# Reading a nanobody interface, one edit at a time

Target, calmodulin-dependent protein kinase from *Gigaspora margarita* (possibly one domain of it): MNNINLGYNYEHGIGVEKDVHKAFIYYQESAEMGHANGTFSVGYCYHYGIGVDKDEHKAFIYYQKSAEMGHVGGTDNVGYCYEYGFGVEKDENKA

Binder, the starting nanobody: DVQLVESGGGLVQPGGSLRLSCAASESIVSLFLVAWYRQGPGEQRELVAVIYARGGTDYADSVKGRFTISRDNAKNMVYLLMSNLRPEDTAVYYCNRGHGEPWGQGTQVTVSS

The two are predicted to dock like this:
């Protein structure tokens, strides 16, 4: 079972008791292994405060890293971040 | 709070098509993502498709090429067009914006001859 699936199961309580902190840890481990989906998921956790305190700037940083890895959601969310100034100064040229 | 409500499920024959709807109570323009999940009998809930705020999409391998997620910002709707349906697509389908939001009632899709 890979770390992204373990994170997903703990986030949603699938086959285990829901535990968002464990979900974050598994996503973080996936990101450290260089997986784009894990990197995106860490950004998502900071975005919504899942297993960690909300941090809009860290959310942006991880979305950007996932975008650099080719993650569709990361690319989309970086554009959104610049368009609306989420976690980064608004910049329509970079949106 | 944005409330999401699923509809459009039903009984279809293998090879058939069905379009599910996800109706939002408020504008969806500001949502970072909306995703469809499904849970088959005795199975764990799984991600099916996701659409992001600026139109990017991604799909589970099991539905790639058969399912299409789309959004209509003017109507505050997200759709899942399911084509070439198979018995293994039988499940309750849920739409959700992710981030710890409660699950809705879902909409049942049954693919049976």
């Amino acid at each position: 079972m890979n770390n992204i699936n373990l994170g997903y199961n703990y986030e949603h309580g699938i086959g285990v008791e829901k535990d968002v902190h464990k979900a974050f840890i598994y996503y973080q481990e996936s990101a450290e292994m260089g997986h784009a989906n894990g990197t995106f998921s860490v950004g998502y956790c900071y975005h919504y405060g899942i297993g960690v305190d909300k941090d809009e700037h860290k959310a942006f940083i991880y979305y950007q890293k996932s975008a650099e890895m080719g993650h569709v959601g990361g690319t989309d969310n970086v554009g959104y971040c610049y368009e609306y100034g989420f976690g980064v100064e608004k910049d329509e040229n970079k949106a | 709070d944005v409330q999401l409500v699923e509809s459009g499920g039903g009984l279809v024959q293998p090879g058939g098509s069905l379009r599910l709807s996800c109706a939002a109570s408020e504008s969806i323009v500001s949502l970072f993502l909306v995703a469809w999940y499904r849970q088959g009998p005795g199975e764990q809930r799984e991600l099916v498709a996701v659409i992001y705020a600026r139109g990017g999409t991604d799909y589970a391998d099991s539905v790639k090429g058969r399912f299409t997620i789309s959004r209509d910002n003017a109507k505050n709707m997200v759709y899942l067009l399911m084509s070439n349906l198979r018995p293994e697509d039988t499940a309750v389908y849920y739409c959700n914006r992710g981030h710890g939001e409660p699950w809705g009632q879902g909409t049942q899709v049954t693919v049976s001859s």

Residues are numbered sequentially along each chain, not by an antibody scheme. The structures and the outcomes below are all computed, not measured, and only experiments could confirm them.

## The site

The target's surface here is mostly helical. It offers a cluster of aromatic rings (Tyr44, Tyr48, Tyr63, Tyr80, Tyr84 and, in a loop, Phe86), with His47 and Asn77 among them. Beside the cluster sit two acidic residues, Asp76 and Glu83.

In the starting model, the binder's first CDR loop places Phe32 against target residues His47, Tyr63, Asn77, Tyr80 and Phe86. Its second CDR loop runs along Asp76, where the backbones of Ala53, Arg54, Gly55 and Gly56 all hydrogen-bond. Arg54 also forms a salt bridge with Glu83, and Tyr52 rests on Phe40, Val72, Gly73 and Asp76. From the third CDR loop, His99 meets Tyr44 and Tyr48.

Each round changes the best design so far and is compared with it.

## Round 1: Ala53Leu

This edit puts a larger, greasy side chain in the second CDR loop, and the modelled interaction gets weaker. The starting design stays in place. Ala53 is small: its backbone bonds to the target's Asp76 and its side chain touches Tyr80. With leucine, the model finds no reliable placement, so no new contacts can be read. Leucine's bulk, with no polar group to offer near an acidic residue, may be a poor fit.

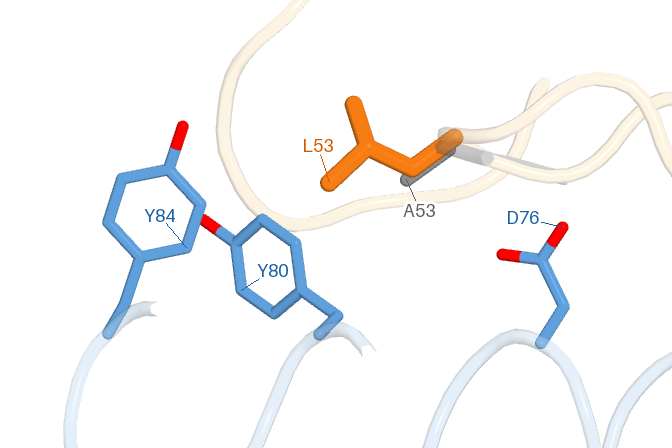
Ala53Leu laid onto the earlier design's pose, with the old side chain in gray, the new one in orange and target residues Asp76, Tyr80 and Tyr84 in blue. Dashes in these pictures mark polar contacts in a single prediction; the text follows the consensus of the predictions, so the two can differ.

## Round 2: Phe32Trp

Here one aromatic residue in the first CDR loop replaces another, and the calculation favors the change. The edit is kept, so the best design so far now carries Trp32. Phe32 already lies among the target's rings. Trp32 keeps His47, Asn77, Tyr80 and Phe86, adds Cys81 and gives up Tyr63, while the binder's Leu33 loses its contact with Tyr44. The larger aromatic surface probably suits this pocket better.

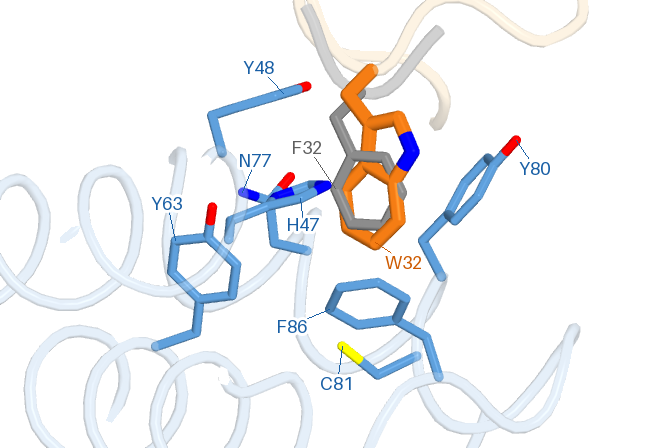
Phe32Trp, shown with target residues His47, Tyr48, Tyr63, Asn77, Tyr80, Cys81 and Phe86.

## Round 3: Tyr52Phe and Arg54Leu

These two edits sit close together in the second CDR loop, and the pair is expected to be a much weaker binder. Neither is kept. Tyr52 rests on the target's Phe40, Val72, Gly73 and Asp76, while Arg54 reaches Asp76, Gly79 and Tyr80 and pairs with Glu83. The variant has no dependable pose. Leucine cannot replace arginine's positive charge, a likely part of the loss, but this round alone cannot divide the blame.

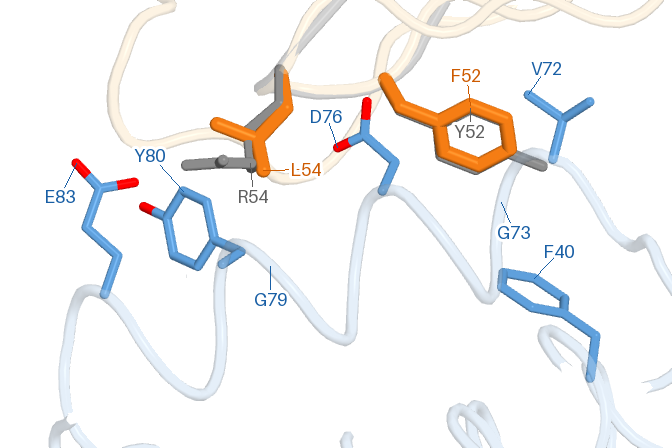
Tyr52Phe and Arg54Leu laid onto the earlier design's pose, with target residues Phe40, Val72, Gly73, Asp76, Gly79, Tyr80 and Glu83.

## Round 4: Trp32Tyr

Tyrosine keeps an aromatic ring at position 32 but a smaller one, and predicted binding is far weaker. Trp32 stays. Tyr32 still touches the target's His47, Asn77 and Tyr80 but loses Cys81 and Phe86. Two contacts to Tyr44 appear elsewhere, one from Leu33 and one from the backbone of Arg97, yet they do not make up for it in the model. The loss of aromatic surface is a plausible reason.

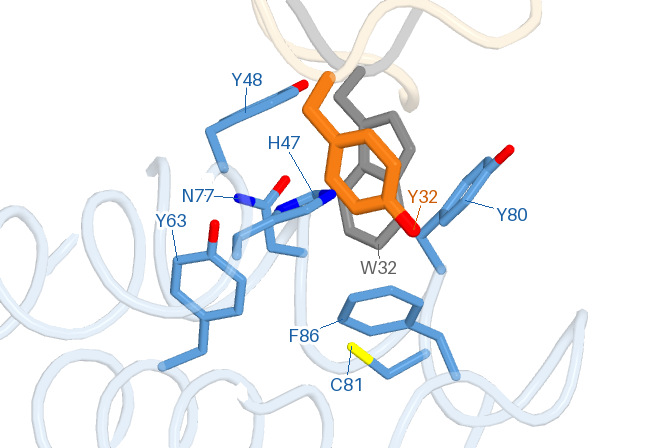
Trp32Tyr, shown with target residues His47, Tyr48, Tyr63, Asn77, Tyr80, Cys81 and Phe86.

## Round 5: Gly55Arg

This edit adds a long, positively charged side chain to the second CDR loop, and the prediction hardly moves. With no gain to justify it, the glycine remains. Gly55 meets the target through a backbone hydrogen bond to Asp76, and Arg55 does the same. No steady contact from the new side chain is seen, which fits the flat result: opposite charge nearby does not guarantee a useful interaction.

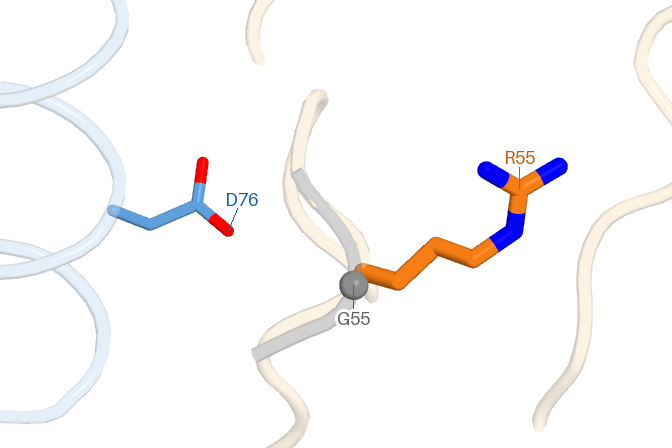
Gly55Arg, shown with target residue Asp76.

## Round 6: Trp32Leu and Arg54Asn

One edit falls in each of the first two CDR loops, and together they leave the design much less likely to bind, by the model. Both are dropped. Trp32 fills the aromatic pocket, and Arg54 covers Asp76 and pairs with Glu83. The new side chains have no trustworthy placement. Leucine lacks an aromatic ring and asparagine lacks a positive charge, so either could be costly, but the round does not separate them.

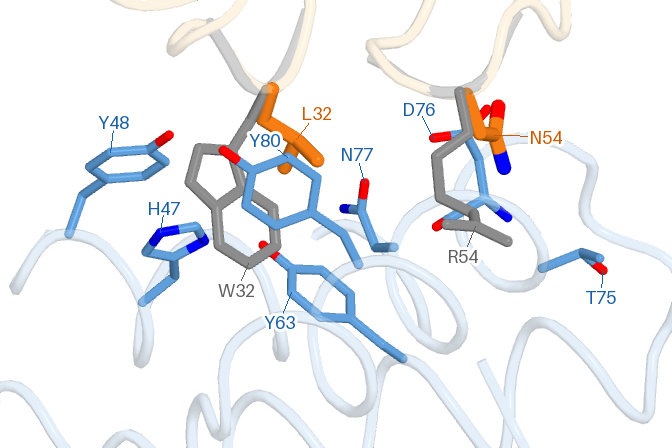
Trp32Leu and Arg54Asn laid onto the earlier design's pose, with target residues His47, Tyr48, Tyr63, Thr75, Asp76, Asn77 and Tyr80.

## Round 7: Gly55Ser and Gly56Ser

Two neighboring glycines in the second CDR loop become serines, and the calculation sees practically no difference. The glycines stay. Both begin with backbone hydrogen bonds to the target's Asp76. Ser55 is left with only a faint contact there, whereas Ser56 keeps its backbone bond and adds a side-chain hydrogen bond and packing on the same residue. The loss and the gain may offset each other.

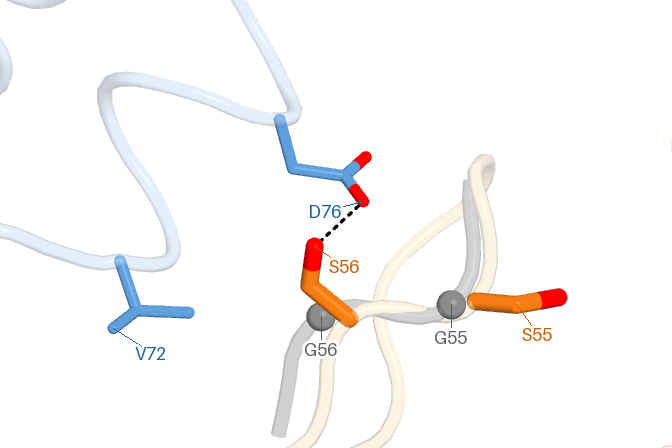
Gly56Ser and Gly55Ser, shown with target residues Val72 and Asp76.

## Round 8: Trp32Asp and Thr57Val

An acidic residue enters the first CDR loop and a greasy one the second, and the modelled interaction gets far weaker. Trp32 and Thr57 are retained. Asp32 hydrogen-bonds to the target's Tyr48 and touches Tyr44 and His47, but the contacts with Asn77, Tyr80, Cys81 and Phe86 disappear. Position 57 only grazes Val72 before and after. New contacts also form from Leu33 and the backbones of Arg97 and Gly100, while Ala53 loses Tyr80. A small charged group probably cannot replace a broad ring here, though the edits were tested together.

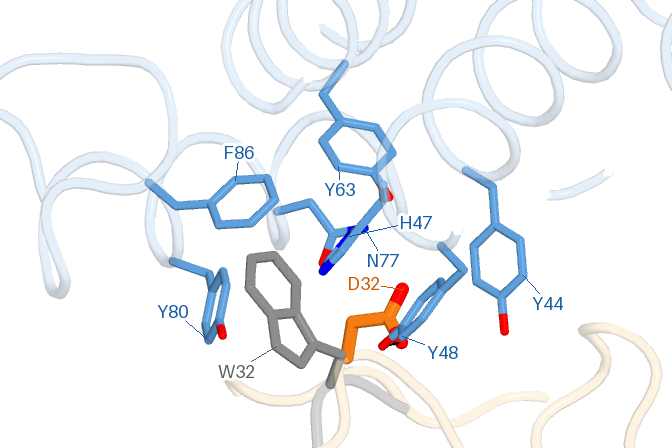
Trp32Asp, shown with target residues Tyr44, His47, Tyr48, Tyr63, Asn77, Tyr80 and Phe86.

## Round 9: Arg54Gln and Thr57Asp

Both edits lie in the second CDR loop, and the calculation strongly disfavors the pair. The best design so far is unchanged. Glutamine is polar and fairly long, but it cannot form arginine's salt bridge with the target's Glu83. Aspartate brings negative charge to a loop that already faces acidic residues. Either could hurt. The model places neither side chain with confidence, so the split remains unknown.

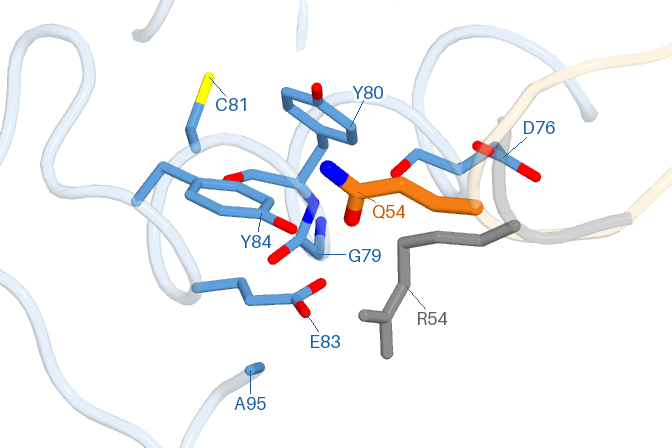
Arg54Gln laid onto the earlier design's pose, with target residues Asp76, Gly79, Tyr80, Cys81, Glu83, Tyr84 and Ala95.

## Round 10: Trp32Glu

Glutamate takes the place of the tryptophan, alone this time, and the design is expected to be a far weaker binder. The edit is set aside. Trp32 lies against the target's His47, Asn77, Tyr80, Cys81 and Phe86, and the model offers no reliable position for Glu32. A charged, non-aromatic side chain is probably a poor substitute among these rings.

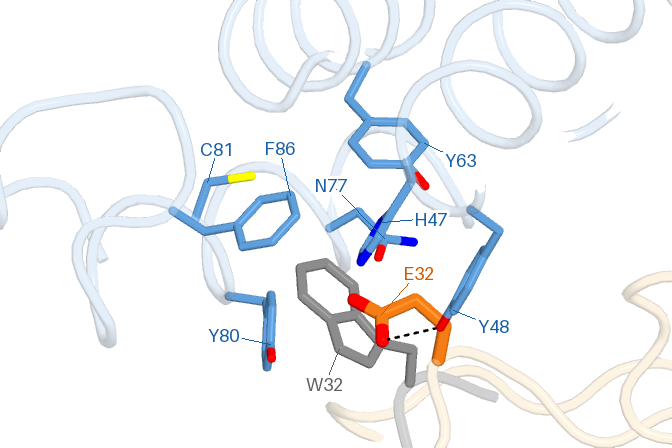
Trp32Glu, shown with target residues His47, Tyr48, Tyr63, Asn77, Tyr80, Cys81 and Phe86.

## Round 11: Arg54Thr

This single edit shortens the arginine to a small polar residue, and predicted binding drops sharply. Arg54 stays. It had covered the target's Asp76, Gly79 and Tyr80 while pairing with Glu83; Thr54 has no settled pose. With no second edit to share the blame, the loss belongs to position 54. Threonine has neither the reach nor the charge, which likely explains it.

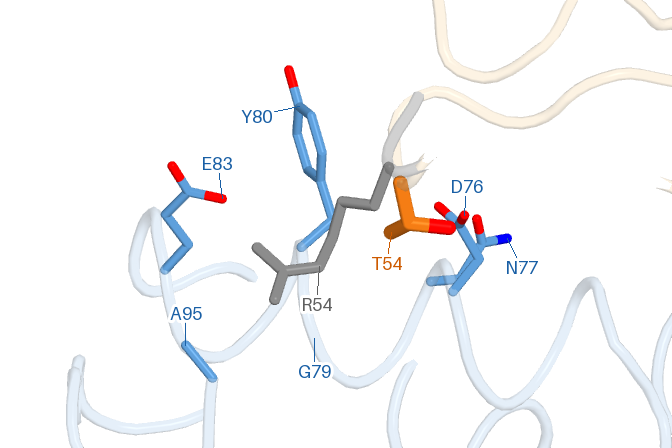
Arg54Thr laid onto the earlier design's pose, with target residues Asp76, Asn77, Gly79, Tyr80, Glu83 and Ala95.

## Round 12: Ala53His and Thr57Leu

Two more edits go into the second CDR loop, and by the model this version is more likely to bind. Both are carried forward. His53 keeps Ala53's backbone bond to the target's Asp76 and its contact with Tyr80, while Leu57 grazes Val72 much as Thr57 did. The visible gain is next door: Arg54 now packs on Ala95 and hydrogen-bonds to its backbone. That may contribute, but the credit belongs to the pair.

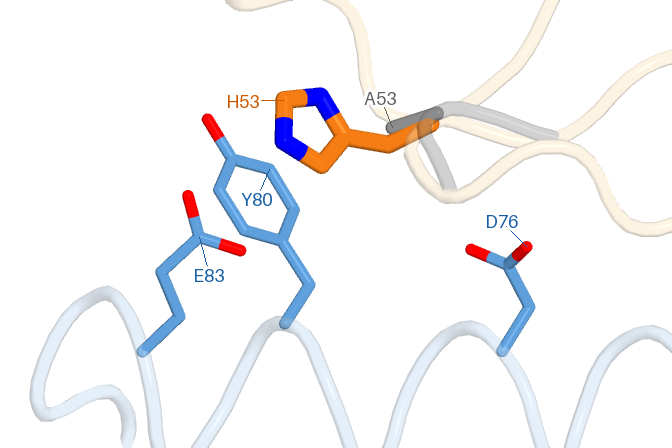
Ala53His, shown with target residues Asp76, Tyr80 and Glu83.

## Round 13: His53Leu and Asp58Gly

Leucine returns to position 53, now alongside a change at the edge of the second CDR loop, and the modelled interaction becomes much weaker. His53 and Asp58 remain. His53 had touched the target's Tyr80 and bonded to Asp76 through its backbone, whereas Asp58 had no steady target contact. Neither new residue is placed reliably. Losing a polar aromatic side chain may matter, but an effect of Asp58Gly cannot be excluded.

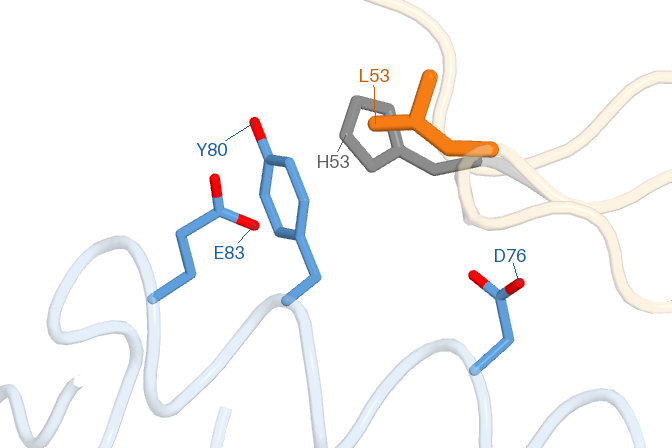
His53Leu, shown with target residues Asp76, Tyr80 and Glu83.

## Round 14: Gly98Phe

A large ring replaces the smallest residue in the third CDR loop, and the calculation disfavors it heavily. Gly98 is kept. Phe98 does gain packing on the target's Phe40 and Tyr44 plus a backbone bond to Tyr44, and Glu101 picks up His12 and Lys18. But the whole pose shifts: Ser30 loses its backbone bond to Tyr80, and Trp32 loses His47 and Asn77. The added bulk probably forces this trade.

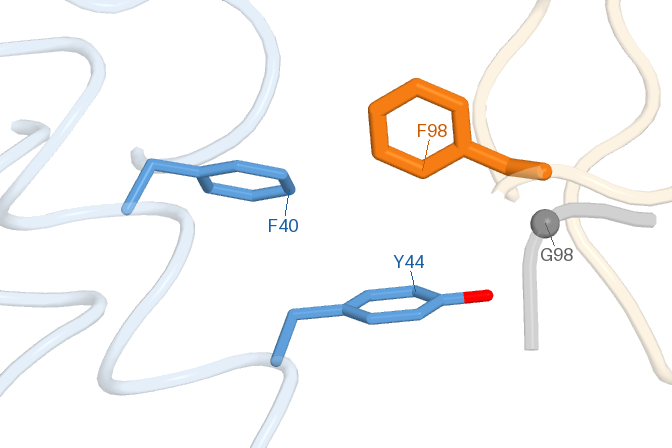
Gly98Phe, shown with target residues Phe40 and Tyr44.

## Round 15: Gly55Glu

This time position 55 receives a negative charge, and predicted binding is weaker. The glycine holds its place. The backbone bond to the target's Asp76 survives, and Trp32 even gains a hydrogen bond to His47, so the listed contacts do not show the loss. Repulsion between Glu55 and nearby Asp76 is a reasonable suspicion.

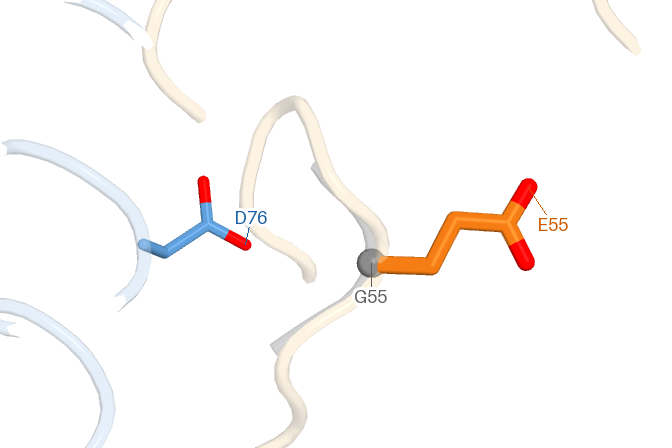
Gly55Glu, shown with target residue Asp76.

## Round 16: Arg54Gly

The arginine's side chain is removed altogether, and the design becomes a much weaker binder in the prediction. Arg54 is restored. In the best design so far it covers the target's Asp76, Gly79, Tyr80 and Ala95, pairs with Glu83 and hydrogen-bonds to Ala95's backbone. Glycine can supply none of those side-chain contacts, and its pose is uncertain.

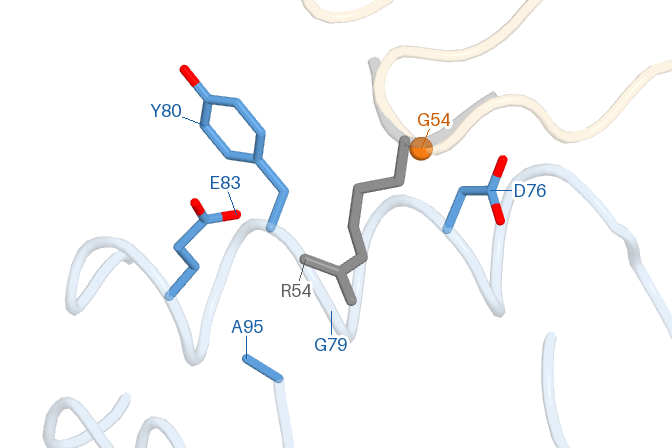
Arg54Gly, shown with target residues Asp76, Gly79, Tyr80, Glu83 and Ala95.

## Round 17: Gly56Leu

A bulky, greasy residue replaces the second of the paired glycines, and the model expects far weaker binding. The edit goes no further. Gly56 bonds to the target's Asp76 through its backbone; Leu56 has no clear placement. Its size and lack of polarity probably suit this tight, acidic spot badly.

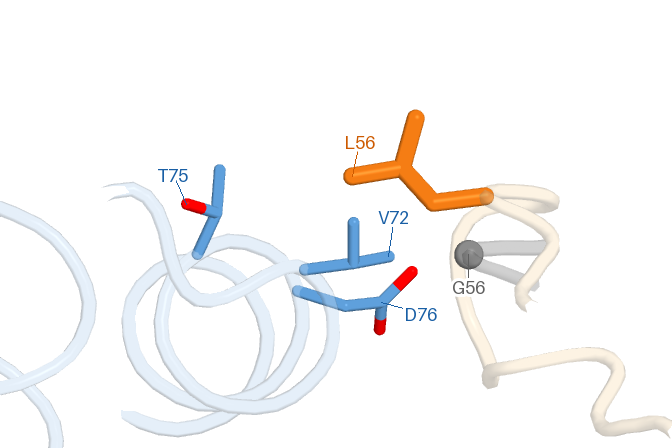
Gly56Leu, shown with target residues Val72, Thr75 and Asp76.

## Round 18: Trp32Phe

Phenylalanine, the starting residue, returns to position 32 in the improved background, and the modelled interaction weakens greatly. Trp32 is retained. It had been touching the target's His47, Asn77, Tyr80, Cys81, Tyr84 and Phe86, while Phe32 no longer settles into a reliable pose. The smaller ring probably fills less of the pocket.

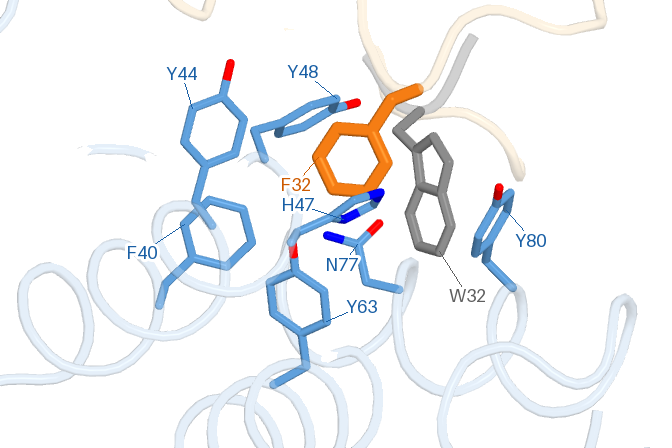
Trp32Phe, shown with target residues Phe40, Tyr44, His47, Tyr48, Tyr63, Asn77 and Tyr80.

## Round 19: Ser30His

A small polar residue in the first CDR loop becomes a larger, aromatic one, and the calculation favors it. The edit is kept. Ser30 meets the target through a backbone hydrogen bond to Tyr80, and His30 shows that same bond and nothing more. The contacts therefore do not explain the gain.

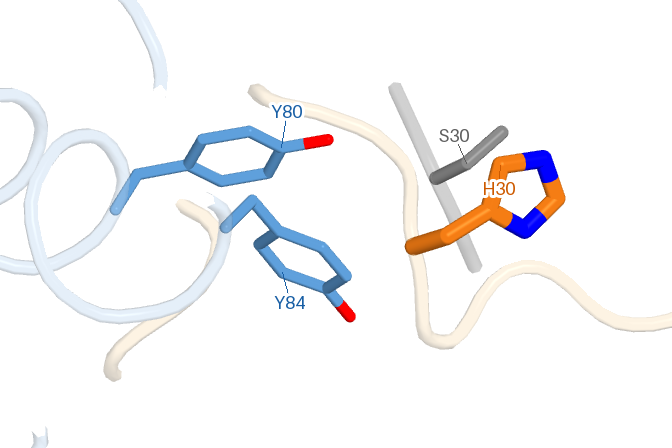
Ser30His, shown with target residues Tyr80 and Tyr84.

## The final design

The best design overall is the one from the last round. It carries Ser30His, Phe32Trp, Ala53His and Thr57Leu, and its predicted binding is far stronger than the starting nanobody's. In its confident model, His53 also hydrogen-bonds to the target's Glu83 and touches Tyr84.

Final binder: DVQLVESGGGLVQPGGSLRLSCAASESIVHLWLVAWYRQGPGEQRELVAVIYHRGGLDYADSVKGRFTISRDNAKNMVYLLMSNLRPEDTAVYYCNRGHGEPWGQGTQVTVSS

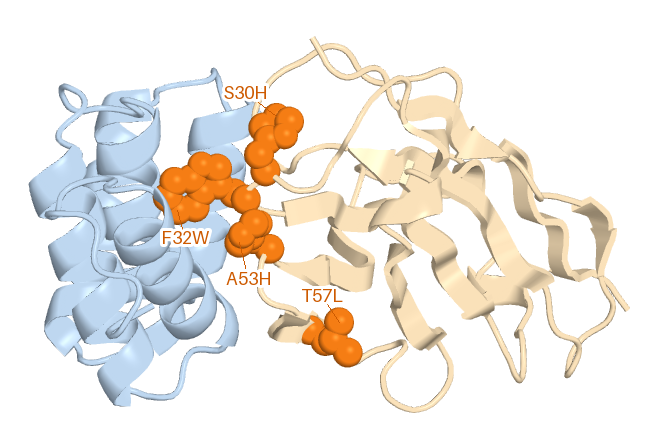
The whole final complex, with the target in pale blue, the binder in pale orange and the side chains that differ from the start as orange spheres.

## What this target wants from a binder

The predictions favor a broad aromatic anchor at binder position 32, set among target residues His47, Asn77, Tyr80, Cys81 and Phe86. Tryptophan is the best residue tried. Tyrosine, phenylalanine and glutamate each fall well short on their own, and leucine and aspartate do so in paired edits.

They also favor arginine at position 54, where length and positive charge serve the acidic patch of Asp76 and Glu83. Threonine and glycine fail there alone; leucine, asparagine and glutamine fail in company.

At position 53, histidine looks better than alanine, though it arrived together with Thr57Leu. Leucine is best avoided: it does worse than alanine on its own, and worse than histidine when paired with Asp58Gly.

Keep the loop beside Asp76 slim. Position 55 tolerates arginine without benefit but not glutamate, and position 56 does not accept leucine. Serine at both is neutral. Position 98 should stay small, since a large ring there disturbs the rest of the interface. Histidine at position 30 helps in the model for reasons the contacts do not reveal.

Tyr52 was changed only alongside Arg54, and His99 and Gln44 were never changed, so their contacts suggest a role that remains untested.